Target, a carboxypeptidase regulatory-like domain protein from Pseudomonadota: MRGVFAGLAGLAAAMAVSAAELRVAVRDARGQPLPGAVVMLESPQASAAVRPMTGVEMVQRDKAFVPEVLVVTRGTAVAFPNHDTVRHHVYSLSPVKPFEIKLYAGTPANPVVFDRAGVALLGCNIHDHMVAWVVVADTPHHARADARGEARLHGVPPGGYALVVWHRDLPVGAAGVRRAVTLREGAPAVVEAVLTEVAR

Starting design, a 75-residue minibinder: MSLEELIERIEEIVRKGFENGKDKVEELVKKAKTKEEMLKLLKKYVLTAQAIRNHDVSKYMAAVRLFRKRLEELE

The two are predicted to dock like this:
Amino acid sequence: MRGVFAGLAGLAAAMAVSAAELRVAVRDARGQPLPGAVVMLESPQASAAVRPMTGVEMVQRDKAFVPEVLVVTRGTAVAFPNHDTVRHHVYSLSPVKPFEIKLYAGTPANPVVFDRAGVALLGCNIHDHMVAWVVVADTPHHARADARGEARLHGVPPGGYALVVWHRDLPVGAAGVRRAVTLREGAPAVVEAVLTEVAR
Amino acid sequence: MSLEELIERIEEIVRKGFENGKDKVEELVKKAKTKEEMLKLLKKYVLTAQAIRNHDVSKYMAAVRLFRKRLEELE
């Protein structure tokens, strides 16, 4: 048993968990930051710890999806309220979750459950420029890169992970970066992820 | 044109990229005779584009919309 605080002595009383921190700089091939990149730490243990999120929405407003990139955990049900006065379709042809909600107003009675990890690319038949992504994480350990392309993950149990980095500017079908990392207690690990498939 | 020939044309269009194949996608979607044929062609386009990875999302979705518009027109 690892991660036990000394002050909680004994197995029954000591439930402290070791924690690691990771900082990821996400860049394109030219060294430019990629804001909004999705960073995930995957492992069998992380997959087993995933819990569905509640109350999650992707809203249609001003003929756009809001947010444009939505990150959820595996098993999350997502509602698609239409806040416009015009009707919309919502569809996905992505293998992770193919679905369609035909012309509707208001909120459809049934949410869409995203029960497989991966990326769903969503569109609308009526409005040519409406696109969005639902990124389904198979881990509780995920973060978004900020305006400088920096993502931070806290409270991660030490161990081996697959670091997965995705960005909306990747070509269709591209999985982004996937690489092995080992995280330890102590000073934060620092990693650079370069998404060479992002076109310039 | 047979369904098999249309499927082969999809692979060619995807290899060339949407910029060079937009007019060919528009032409191709008019040739399918049934909703079922069009669904097979759309599925082939989607899977091929994802495998080759030479389409940005904007161009990919523009092509997908041509297929989907035609599906709405077919019986």

The site comprised a hydrophobic strand surface on the target (Y91, L121, V131, W133) and the loops around it. The binder's helix 4 covered the strands with V57, Y60, M61 and V64, while its R65, R68 and E72 reached a polar edge formed by target E100, N125 and D128. Helix 3 ran past target L93 and P95, and the binder loop after it met target V172 to A174, with a backbone hydrogen bond between binder H55 and target V172. All structures and outcomes here were computed, and none came from an experiment.

Step 1 changed Q to Y at position 50 of the binder and was predicted to be helpful. In helix 3, the glutamine had rested against target P95 and G173. Tyrosine kept those contacts, added target V172 and hydrogen-bonded to target S94, probably bridging the two loops more fully. This design became the baseline, the best so far and the one on which further changes were made.

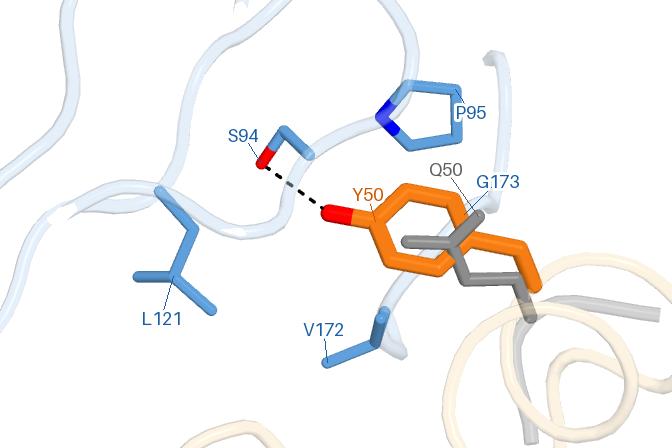
Q to Y at position 50, with the old side chain gray, the new one orange, and target S94, P95, V172 and G173 blue. In every panel, a dashed line is a polar contact in that particular model; the text goes by what most predictions agree on, which may be fewer bonds.

Step 2 combined R to M at position 53 with R to I at position 68, a pair predicted to be very harmful. Binder R53, in the loop, had formed a salt bridge with target E197, and R68 another with target E100. Neither replacement could pair with an acid, but the variant had no reliable placement, so the cause remained uncertain.

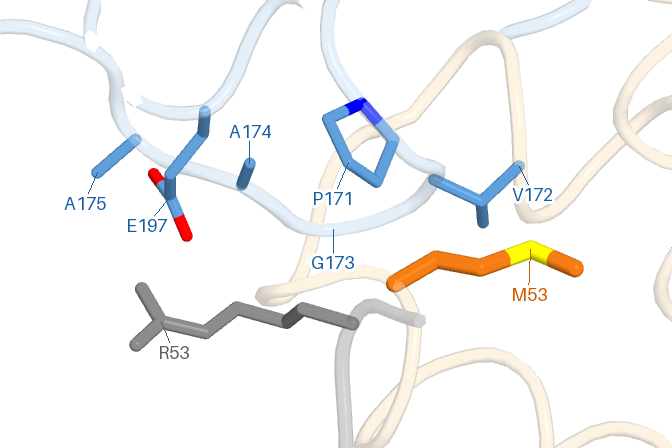
R to M at position 53, overlaid on the earlier pose near target G173, A174 and E197.

In step 3, E to L at position 72 was predicted to be strongly deleterious. The glutamate had hydrogen-bonded to target N125, which a leucine side chain cannot do. That loss may explain why the binder could no longer be positioned with confidence.

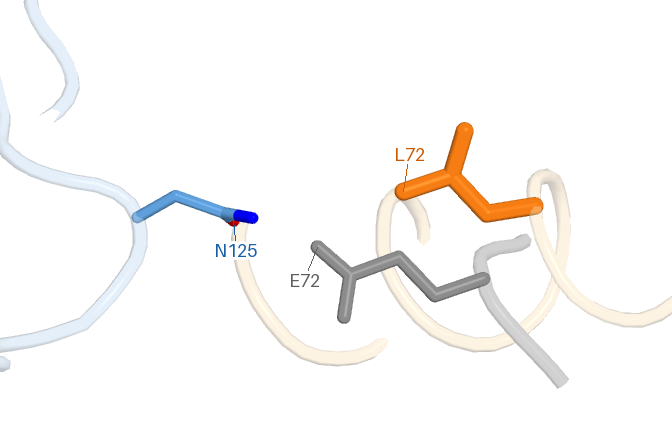
E to L at position 72, beside target N125.

Step 4 introduced A to V at position 49 and R to F at position 68, together predicted to be beneficial. In helix 3, valine settled against target V172, which alanine had only grazed. Phenylalanine gave up arginine's salt bridge to target E100 and hydrogen bond to N125, but still lay against target Y91 and N125 and gained L93. Added hydrophobic contact plausibly outweighed the polar losses, though neither change was tested alone. Both entered the baseline.

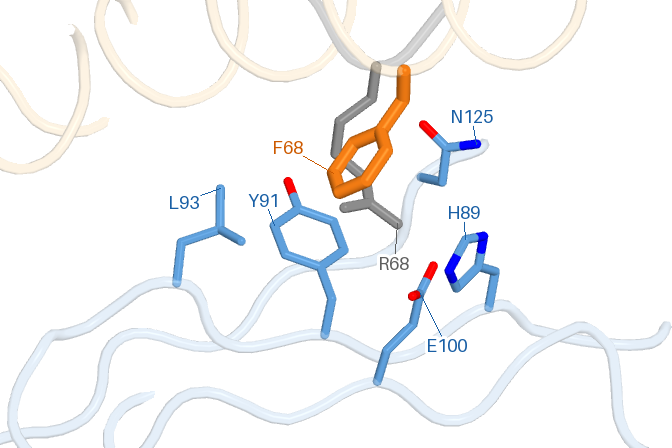
R to F at position 68, among target Y91, L93, E100 and N125.

Changing M to L at position 61, in step 5, was predicted to be highly harmful. Methionine had reached target Y91, L121 and V131 on the strand surface. With the shorter, branched leucine, the binder shifted and the side chain merely brushed target H129.

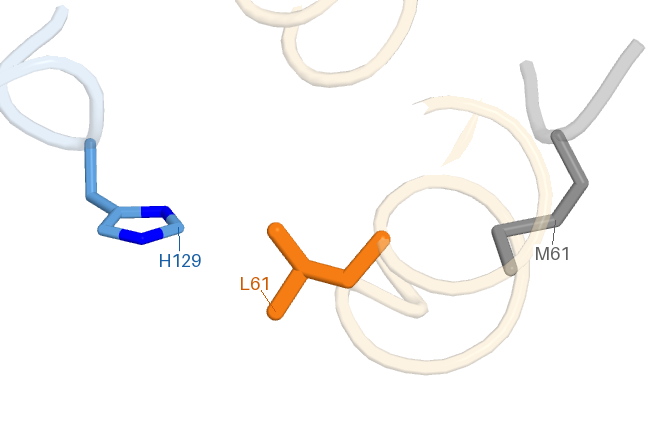
M to L at position 61 near target H129, with the old binder overlaid on the new pose.

Step 6 paired R to I at position 53 with F to Y at position 68 and was predicted to be severely deleterious. Binder R53 had lain along target G173 and A174, and F68 against target Y91, L93 and N125. A branched residue might have strained the loop, or the hydroxyl might have fitted poorly, but no dependable structure emerged to distinguish these.

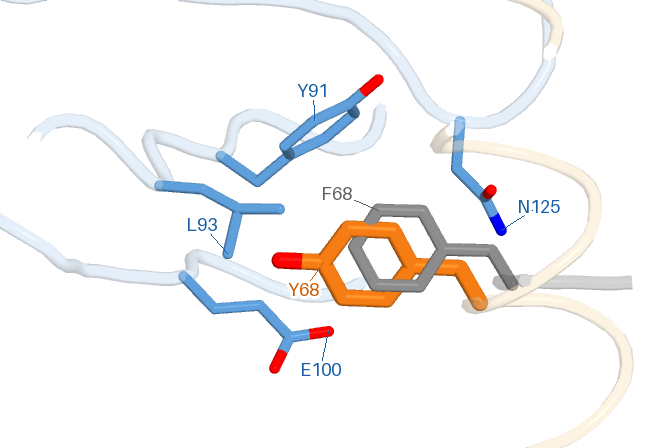
F to Y at position 68, with target Y91, L93 and N125.

Step 7 made D to S at position 56 together with M to L at position 61, and the result was predicted to be neutral. Loop position 56 only skimmed target V172 with either residue. Leucine retained target V131 but not Y91 or L121, and binder V57 lost target V172. Compared with step 5, serine appeared to offset the cost of leucine, for reasons the contacts did not reveal. The baseline was unchanged.

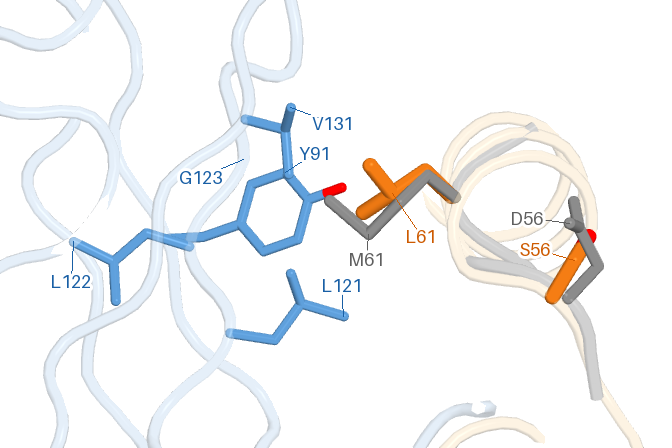
M to L at position 61 and D to S at position 56, with target Y91, L121 and V131.

In step 8, V to I at position 46 was predicted to be very harmful. Both residues touched target L93 from helix 3, but elsewhere binder V57 lost target W133. The extra carbon may have nudged the binder away from a close fit.

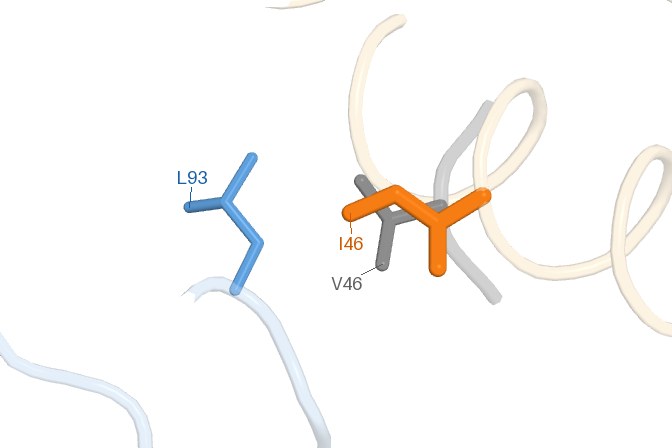
V to I at position 46, beside target L93.

Step 9, L to F at position 47, was predicted to be strongly deleterious. This helix 3 leucine had only glancing contact with target P95, and phenylalanine found no consistent partner. The contacts did not explain so large an effect.

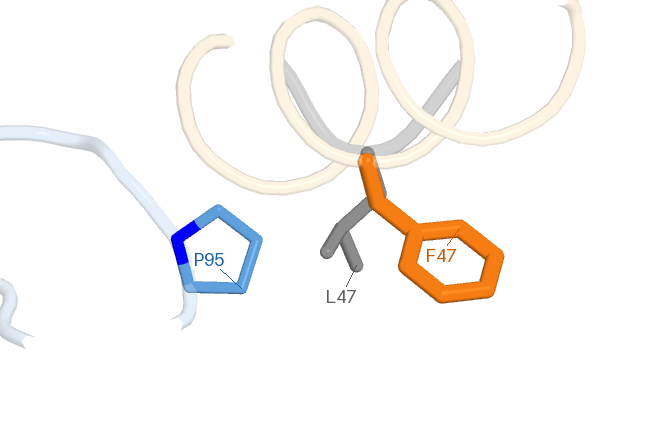
L to F at position 47, near target P95.

For step 10, R to V at position 53 came with F to Y at position 68, a combination predicted to be highly harmful. The variant could not be placed reliably, leaving the fate of the contacts with target G173, A174, Y91, L93 and N125 unknown. As in step 6, either change could have been responsible.

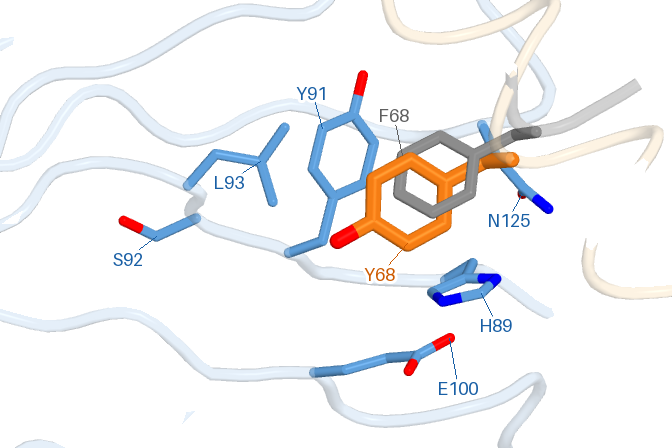
F to Y at position 68, with target H89, Y91, L93 and N125.

Step 11 joined V to E at position 57 with F to Y at position 68 and was predicted to be severely harmful. Binder V57 had nestled among target L121, W133 and V172, where burying a charge would probably be costly. However, the new arrangement was uncertain, and every variant carrying Y68 had fared similarly.

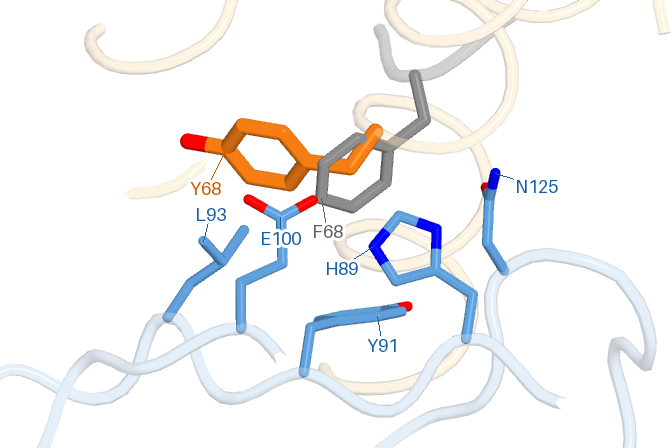
F to Y at position 68, overlaid on the earlier pose near target Y91, L93 and N125.

L to V at position 42 and F to V at position 68, made in step 12, were predicted to be very deleterious. Both original residues had touched target L93, from helices 3 and 4 respectively. The smaller valines may have fallen short of it, although no trustworthy pose was available to show this.

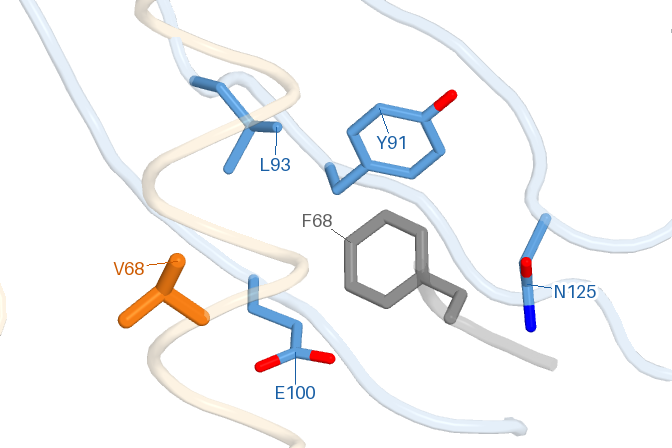
F to V at position 68, overlaid on the earlier pose near target Y91, L93 and N125.

Step 13 combined L to F at position 47 with V to Y at position 64, and was predicted to be strongly harmful. Binder V64 had fitted against target Y91 and L93, where tyrosine might be too bulky. The binder's placement became uncertain, but F47 had been damaging alone, so the tyrosine's share was unknown.

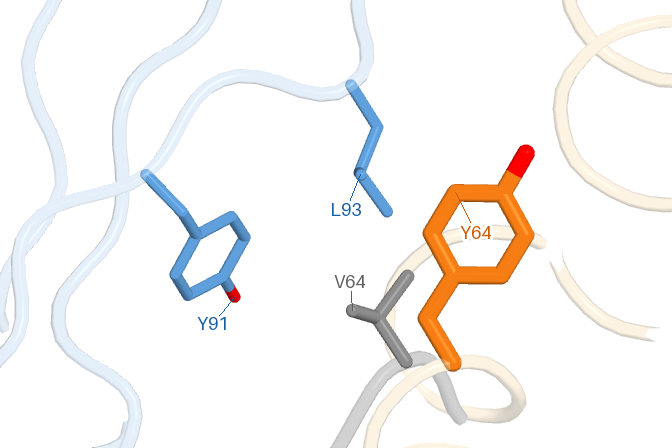
V to Y at position 64, overlaid on the earlier pose near target Y91 and L93.

In step 14, Y to F at position 50 was predicted to be highly deleterious. The ring still met target S94, P95 and V172, but the hydrogen bond to S94 and the contact with G173 disappeared, and binder F68 lost target L93. This suggested that the hydroxyl helped to seat the binder.

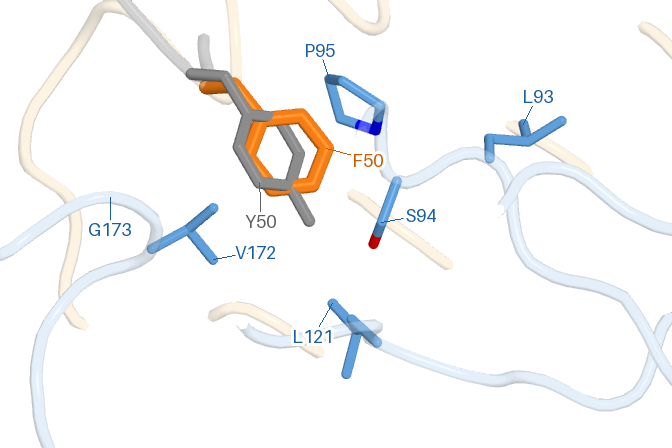
Y to F at position 50, among target S94, P95, V172 and G173.

Step 15 brought R to I at position 65 and E to Y at position 72, predicted together to be very harmful. In the baseline, R65 formed a salt bridge with target D128 and E72 hydrogen-bonded to target N125. The variant had no credible pose, perhaps because these less polar residues suited that edge poorly.

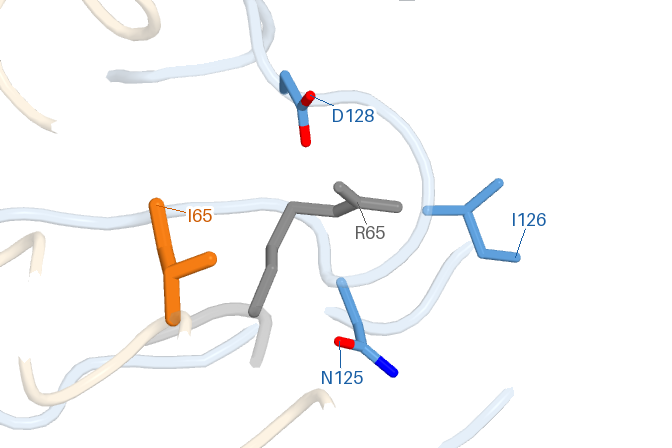
R to I at position 65, overlaid on the earlier pose near target N125, I126 and D128.

In step 16, R to S at position 53 with R to N at position 65 was predicted to be strongly deleterious. The arginines had reached target G173 and A174, and target D128, respectively. Short, neutral replacements may have lacked the necessary reach or charge, but the modelled complex was too uncertain to tell.

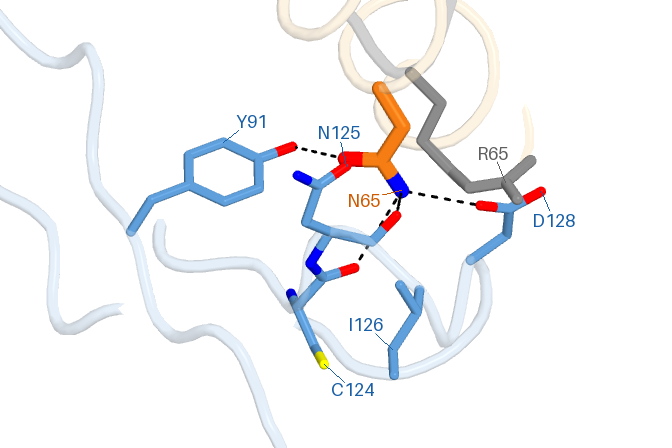
R to N at position 65, with target C124, N125 and D128.

The best design was the baseline from step 4, carrying V49, Y50 and F68, changes jointly predicted to be highly beneficial relative to the start. Its interface was modelled with confidence.

Final design: MSLEELIERIEEIVRKGFENGKDKVEELVKKAKTKEEMLKLLKKYVLTVYAIRNHDVSKYMAAVRLFFKRLEELE

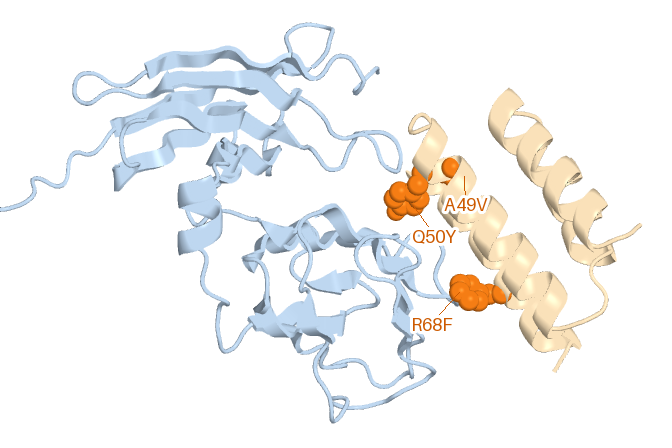
The final complex, with the target pale blue, the binder pale orange and the changed side chains as orange spheres.

Overall, the predictions favored a closely fitted hydrophobic center with polar partners at its edges. The clearest preferences were tyrosine at binder position 50, hydrogen-bonded to target S94, and glutamate over leucine at 72, facing target N125. V49 and F68 were favored as a pair. Binder V57, Y60, M61 and V64 covered the strands, L42 and V46 met target L93, and the H55 backbone held target V172.

The predictions disfavored larger residues at binder positions 46 and 47, loss of the hydroxyl at 50, and leucine at 61 unless S56 accompanied it. They also supported keeping the long arginines at 53 and 65 and the nonpolar L42, V57, V64 and F68, though less firmly, since these were only ever replaced alongside another change.